Designing an antibody against a Thioflexithrix psekupsensis cupin

A phenylalanine, flanked by an aspartate and a tryptophan, sits in a loop rich in aromatic residues and prolines. That loop is the middle of the site on the target, a cupin from Thioflexithrix psekupsensis, shown here as what may be one domain of the protein.

Target sequence: MLLVKGNLFDTPSIPSASEHFEVLLQESGGQIERIISHHYASPPDFWYDSPQSEWVVLLRGQAALEFTDNTNTETILLNSGDYCRIAPRQRHRIAWTAENTLWLAVHFAESSPCD

Starting antibody Fv, heavy and light variable domains: VH: QVQLQESGAELVRPGASVKLSCKASGYTFTSYRINWVKQRPGQGLEWIGNINPKNGKTNYNQKFKDKATLTVDKSSNTAYIQLSSPTSEDSAVYYCTRLANSIIYWGQGTTLTVSA VL: DIQLTQSPALMSASPGEKVTMTCSASSSVKVLYWYQQKPRSSPKPWIYLGSNLQSGVPARFSGSGSGTSYSLTISSMEAEDAATYYCQQLGKYYWTFGGGTKLELK

In silico complex, binder last:
């Protein structure tokens, strides 16, 4: 039997102010990806607005996520071990990350808008 | 409804400075940056730079830093691009754009022709 | 600076054919857009974040990919799909466009 094993902490070097995305698993029900961020922020005026729901955990480093509903904007600080759930169509962006920040993100296919 | 209304087509002689305008409506002008994009005939799209209307701060593509000057007039909700010492290489359609969240709005474009 | 390379530069397809074009980035990107442009018209946003269709885009269009490799697919070519398609990335400091793929009706 062939065993498939990896280590999320075996990470490539990346340039400052950048991110690196690696799809670890892609199935019809969703996607798992590893994200490496190094002093990164989302583009000015940009907010993610995805129909998929997402669960994301910060495994190393530190980051701030911003969330908005067009009325209020909230910032959430994440340290190692912190996770958050991002609802479908929930606008969010990366305000900043520390050096050598490691994330694991799980995307779920679709969710009912009435949830 | 968001609109970016650009100025009409321009025909200029080489070396004669030209200023193109982009009048914004349907949103709070100072809330989002204006980006400018160049497209020469039959060619692709090139990002020129952006300007933050709130404070006038700019970022330029290095290729255009000595060619283009971006400004705004908050009282008229209008963004401007000025092209110094135009040559035939500056003959193109110039678009103003506005990114808000995940949506990018485009003006209709202004055709600039620099006659030889 | 991140460079985007689109392939092929020019292609043609008959009605009903499946069409696939690619956008390769010099380093990993996430905020990637596709545009459709017809002659004498401004670029129209078509796909955002690599795979999400803009409002009004026909369901025969799809986007896929992540990181350094993205593609746009038309499941069944229609005459109105003849256009030039551009990819674009939004970075922390700047925007980058690909060189375009011109799709002609055969």
């Amino acid at each position: 039997m062939l065993l498939v094993k990896g280590n999320l902490f075996d990470t490539p070097s990346i340039p400052s102010a950048s991110e690196h995305f690696e799809v670890l698993l892609q199935e019809s029900g969703g996607q798992i990806e590893r994200i490496i961020s190094h002093h990164y922020a989302s583009p000015p005026d940009f907010w993610y607005d995805s129909p998929q729901s997402e669960w994301v955990v910060l495994l190393r480093g530190q980051a701030a996520l911003e969330f908005t509903d067009n009325t209020n904007t909230e910032t959430i600080l994440l340290n190692s071990g912190d996770y958050c759930r991002i609802a479908p169509r929930q606008r969010h962006r990366i305000a900043w990350t520390a050096e050598n920040t490691l994330w694991l993100a799980v995307h779920f296919a679709e969710s009912s808008p009435c949830d | 409804q968001v609109q970016l209304q650009e100025s009409g087509a321009e025909l200029v002689r080489p070396g004669a400075s030209v200023k193109l305008s982009c009048k914004a409506s349907g949103y709070t002008f100072t809330s989002y940056r204006i980006n400018w994009v160049k497209q020469r005939p039959g060619q692709g799209l090139e990002w020129i730079g952006n300007i933050n209307p709130k404070n006038g701060k700019t970022n330029y593509n290095q290729k255009f830093k000595d060619k283009a000057t971006l400004t705004v007039d908050k009282s008229s909700n209008t963004a401007y691009i000025q092209l110094s010492s135009p040559t035939s290489e500056d003959s193109a359609v110039y678009y103003c754009t506005r990114l808000a969240n995940s949506i990018i709005y485009w003006g209709q474009g202004t055709t600039l022709t620099v006659s030889a | 600076d991140i460079q985007l390379t689109q392939s092929p530069a020019l292609m043609s397809a008959s009605p009903g054919e499946k069409v696939t074009m690619t956008c390769s980035a010099s380093s990993s990107v996430k905020v990637l857009y596709w545009y459709q442009q017809k002659p004498r018209s401004s670029p129209k946003p078509w796909i955002y974040l690599g795979s999400n269709l803009q409002s009004g885009v026909p369901a025969r269009f799809s986007g896929s990919g992540s990181g350094t490799s993205y593609s746009l697919t038309i499941s069944s070519m229609e005459a109105e799909d003849a256009a030039t398609y551009y990819c674009q990335q939004l970075g922390k400091y700047y925007w980058t466009f690909g060189g375009g793929t011109k799709l002609e009706l055969k």

Numbering runs sequentially along each chain, and binder residues are marked heavy or light. The phenylalanine is target F46, and heavy L99 and light V31, Y33 and L49 lie against it at the start. All structures, and all verdicts on whether binding rises, falls or holds, are computed rather than measured. Each design is built on the best design so far and compared with it.

Q: Does light Y33->F tend to improve or spoil binding to the target?

A: It is predicted to do neither, so the tyrosine stays. Either ring at this CDR-L1 position packs against target F46, which suggests that the hydroxyl adds little. Elsewhere, light K92 loses its hydrogen bond to the backbone of target H39, at no evident cost.

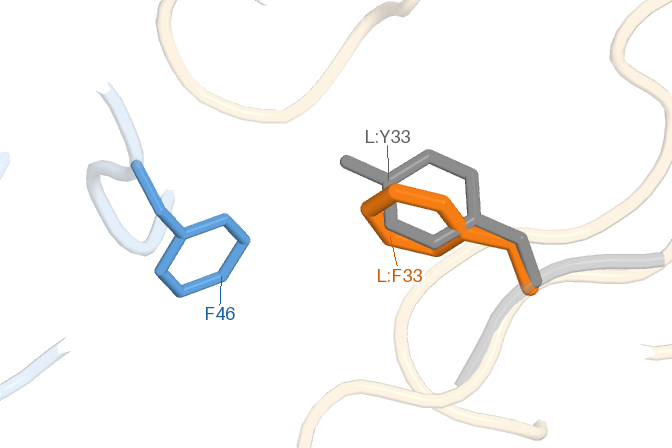
Light Y33->F beside target F46, with the old side chain gray, the new one orange and the target blue. Only one of the repeated predictions is pictured each time, with dashes for its possible hydrogen bonds; the text goes by what most predictions agree on, which may be fewer bonds.

Q: Does light S28->I make the binder stick better?

A: No, predicted binding is far worse, and the serine is kept. In CDR-L1, it rests on target H20 and hydrogen-bonds to the backbone of target F21. The variant has no reliable modelled position on the target. A branched, nonpolar side chain plausibly suits this strand less well than a small polar one.

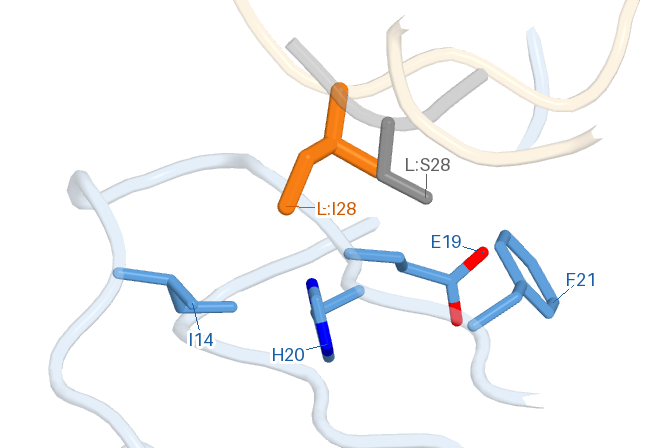
Light S28->I near target E19, H20 and F21.

Q: How would binding shift with light S28->V?

A: It is expected to weaken greatly, so the replacement is dropped. Again no dependable complex emerges. Valine is smaller than isoleucine but shares its branching and its lack of a hydroxyl, so trimming the bulk seems insufficient beside target H20 and F21.

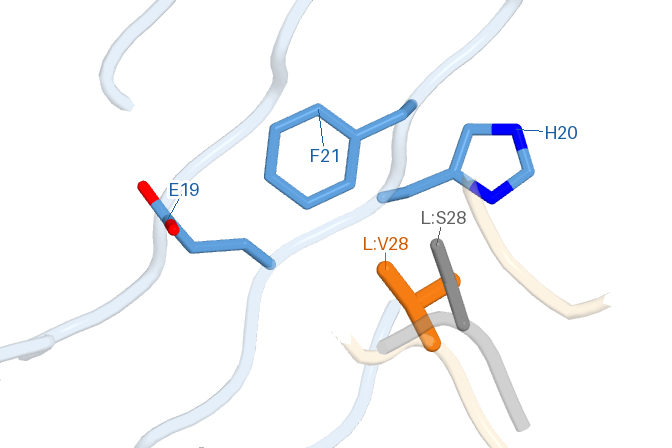
Light S28->V near target E19, H20 and F21.

Q: Is light L49->M likely to help or harm binding?

A: It is predicted to do neither, and the leucine remains. Both side chains at this CDR-L2 position lie against target F46 and Y48. These rings appear to accept either nonpolar partner, as the two are similar in size.

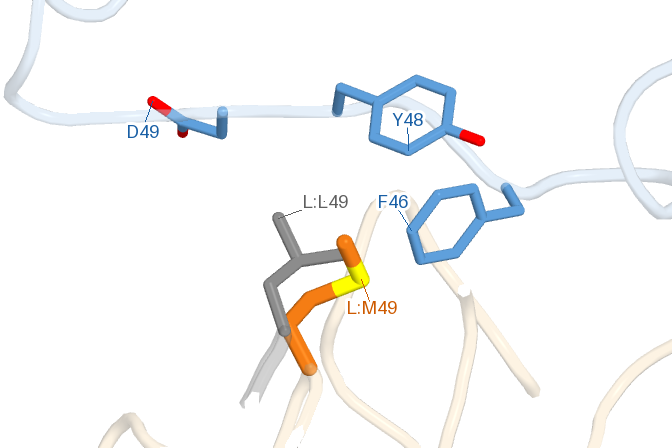
Light L49->M with target F46, Y48 and D49.

Q: Does the binder hold on better with light L90->P?

A: No, modelled binding is much worse, and the leucine stays. It packs against target P43 from CDR-L3, whereas the proline variant cannot be placed with confidence. Proline has less reach and restricts the backbone, either of which could disturb the fit.

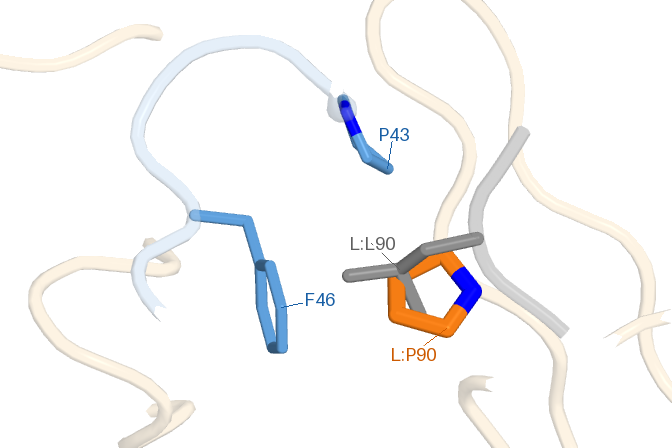
Light L90->P overlaid on the earlier design's pose, with target P43 and F46.

Q: What would light Y93->W do to binding?

A: Predicted binding hardly shifts, so the tyrosine is retained. This CDR-L3 residue only grazes target A17, and so does tryptophan. At the rim of the interface, a larger ring apparently finds nothing more to grip.

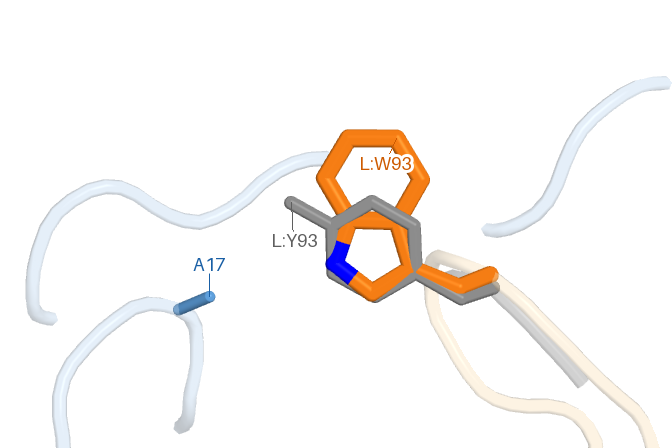
Light Y93->W near target A17.

Q: Does heavy N101->Y tend to improve or spoil binding?

A: It improves predicted binding and gives the new best design so far. The CDR-H3 asparagine forms backbone-to-backbone hydrogen bonds with target D45 and W47, and packs against target W47 and R91. Tyrosine keeps all of this and adds a hydrogen bond to target N70. The gain plausibly comes from that longer polar reach, along with a ring suited to tryptophan and arginine neighbours.

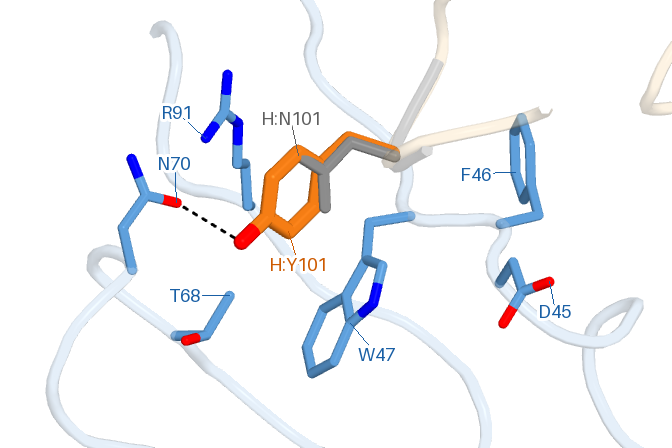
Heavy N101->Y among target D45, W47, N70 and R91.

Q: With heavy Y101 in place, does light S28->V make the binder stick better?

A: No, predicted binding is again far worse, and the serine stays. Its contacts with target H20 and F21 give way to an uncertain pose. The heavy chain's gain evidently cannot offset this replacement.

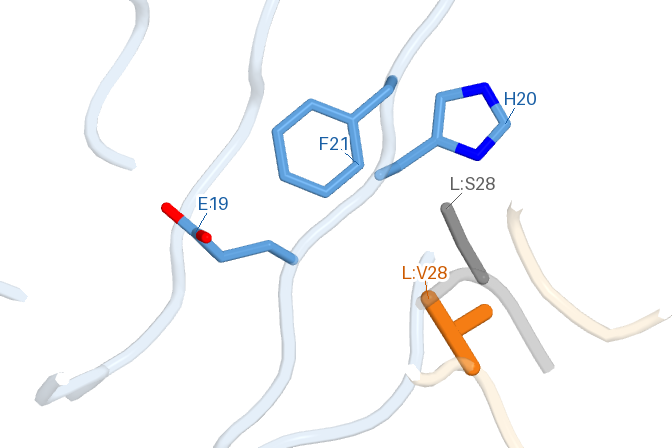
Light S28->V beside target E19, H20 and F21.

Q: How would binding respond to light L90->N?

A: It is expected to weaken sharply, so the replacement is discarded. Leucine's packing on target P43 is exchanged for a complex too uncertain to read. Asparagine is close to leucine in shape but polar, and a proline ring probably offers its amide little in return for shedding water.

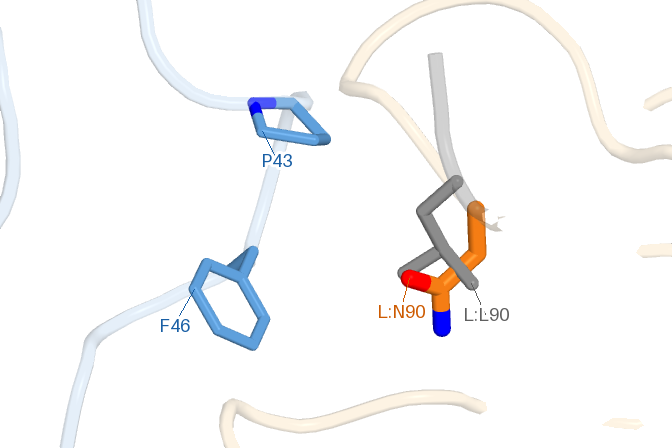
Light L90->N overlaid on the earlier design's pose, with target P43 and F46.

Q: Would light K30->R help or harm binding?

A: It helps in the prediction and is carried forward alongside heavy Y101. At this CDR-L1 position, both lysine and arginine lie against target F21 and Y48 and form a salt bridge with target E33. Elsewhere, light Y48, a framework residue, loses its hydrogen bond to target R89. These contacts do not explain the gain, though arginine's flat, charged end may suit the aromatic surroundings better.

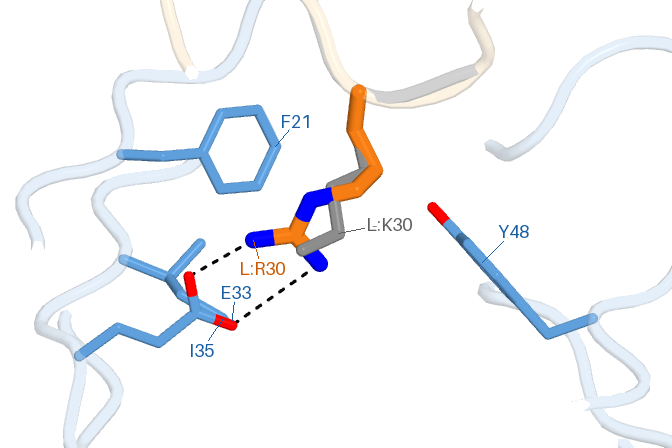
Light K30->R with target F21, E33, I35 and Y48.

Q: Does heavy L99->Y give a firmer hold on the target?

A: No, computed binding is far worse, and the leucine is kept. It sits in CDR-H3 against target D45 and F46, at the centre of the site. The tyrosine variant yields no trustworthy pose, perhaps because a long, rigid ring cannot fit there.

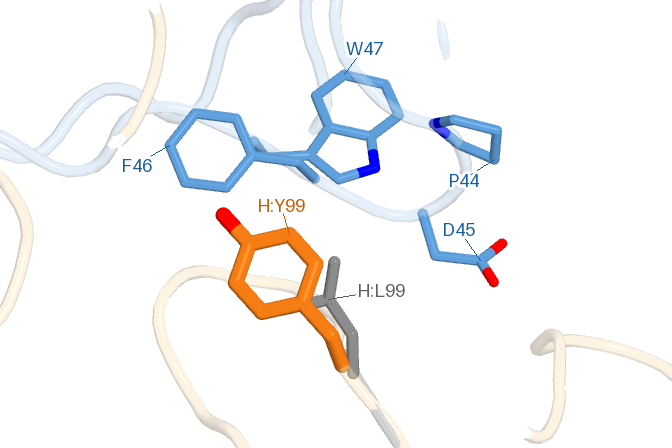
Heavy L99->Y overlaid on the earlier design's pose, with target P44, D45, F46 and W47.

Q: How would binding shift if the binder took on light L90->F?

A: It is predicted to weaken, though less than in the proline and asparagine designs, and leucine stays. Phenylalanine still packs against target P43, so no lost contact accounts for the decline. Together, the variants suggest that this spot prefers a nonpolar side chain of leucine's size and shape.

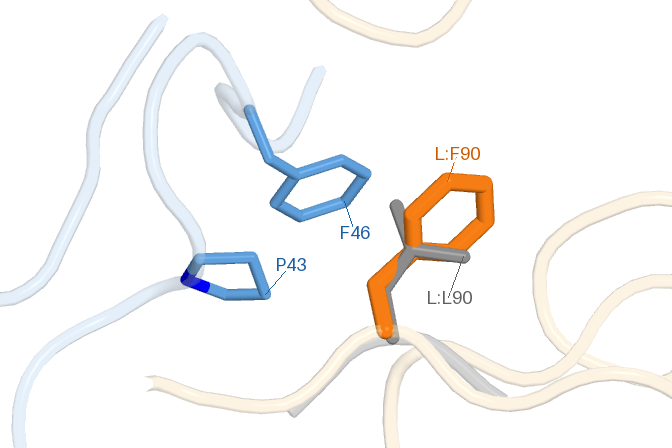
Light L90->F beside target P43 and F46.

Q: Does heavy R33->H tend to improve or spoil binding?

A: It seems to do neither in the model, so arginine remains. Both residues at this CDR-H1 position pack against target P44 and D45 and keep a backbone hydrogen bond with that aspartate. Histidine swaps the salt bridge to target D45 for a hydrogen bond, suggesting that a polar partner is enough without a full charge.

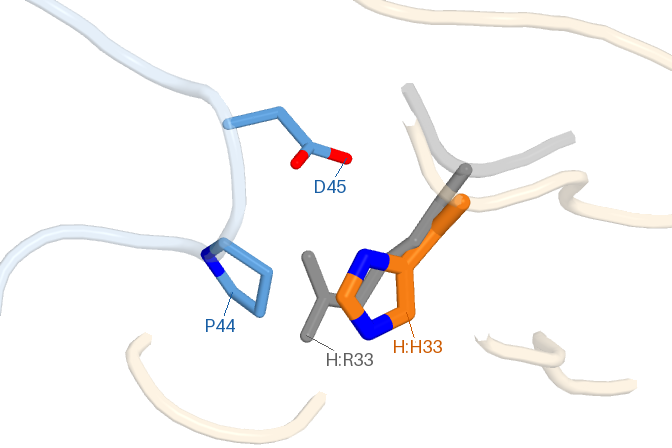
Heavy R33->H with target P44 and D45.

Q: Does light R30->L make the binder stick better?

A: No, predicted binding is much worse, and arginine is retained. No convincing pose is found for the variant. Leucine could in principle touch target F21 and Y48, but it cannot form the salt bridge with target E33. Since lysine and arginine both serve here, a long, positive side chain appears to matter.

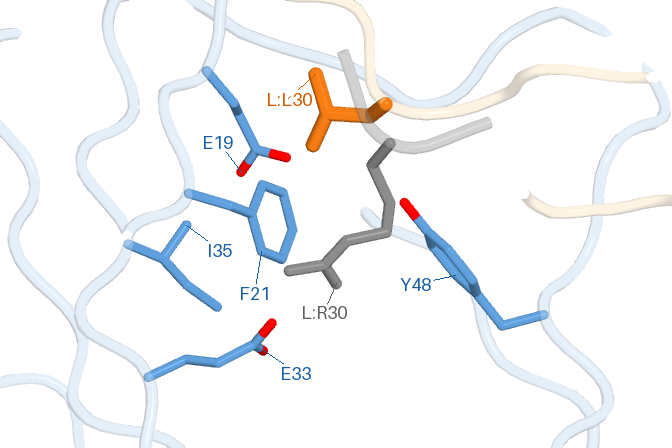
Light R30->L among target F21, E33, I35 and Y48.

Q: What would happen to binding with light N52->R?

A: It is expected to strengthen, and the replacement joins the best design so far. The CDR-L2 asparagine by now only brushes target P51. Arginine packs against target S50 and P51 and hydrogen-bonds to that serine. It also comes near the like charge of target R89, but the added contact apparently outweighs any repulsion.

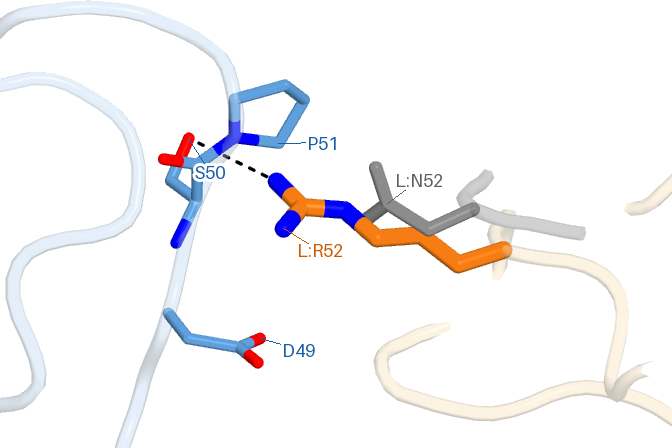
Light N52->R with target D49, S50 and P51.

Q: Is light K92->P likely to improve or spoil binding?

A: It is predicted to do neither, so the lysine stays. From CDR-L3, it packs against target A17, Y40 and A41 and hydrogen-bonds to the backbone of target H39. Proline keeps only the packing on target Y40 and A41, so the other contacts look dispensable, unless a stiffer loop compensates for them.

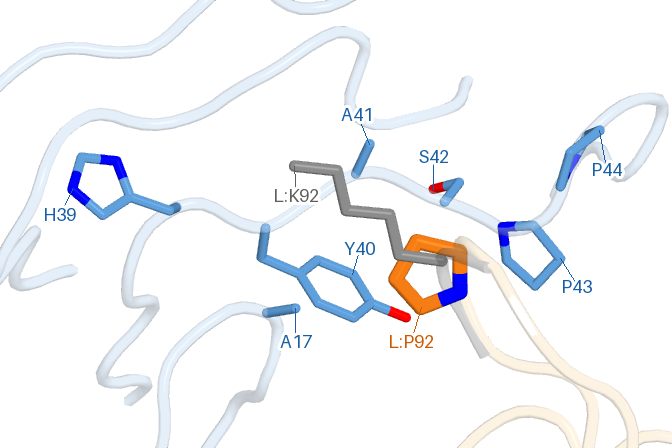
Light K92->P near target A17, H39, Y40 and A41.

The best design overall carries heavy N101->Y + light K30->R + light N52->R. It is predicted to bind far better than the starting antibody, with a confidently modelled interface.

Final sequence: VH: QVQLQESGAELVRPGASVKLSCKASGYTFTSYRINWVKQRPGQGLEWIGNINPKNGKTNYNQKFKDKATLTVDKSSNTAYIQLSSPTSEDSAVYYCTRLAYSIIYWGQGTTLTVSA VL: DIQLTQSPALMSASPGEKVTMTCSASSSVRVLYWYQQKPRSSPKPWIYLGSRLQSGVPARFSGSGSGTSYSLTISSMEAEDAATYYCQQLGKYYWTFGGGTKLELK

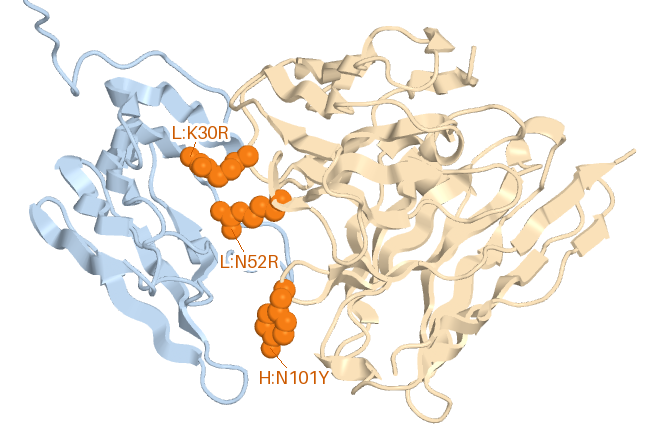
The final complex, with the target pale blue, the binder pale orange and the side chains that differ from the start as orange spheres.

The predictions favor a close, nonpolar fit around target P43 and F46. That means leucine at light 90 and heavy 99, an aromatic ring at light 33, and leucine or methionine at light 49. Around this core, they favor tyrosine at heavy 101 to reach target N70, arginine or histidine at heavy 33 for target D45, and arginine at light 52 for target S50 and P51. Light 30 needs a long, positive side chain for target E33, preferably arginine. Light 92 and 93 tolerate the replacements tried.

The predictions argue against aromatic bulk at heavy 99 or light 90, proline or asparagine at light 90, and giving up the charge at light 30. They also favor keeping serine at light 28 over a branched, nonpolar residue, even though that position is not among the final model's main contacts.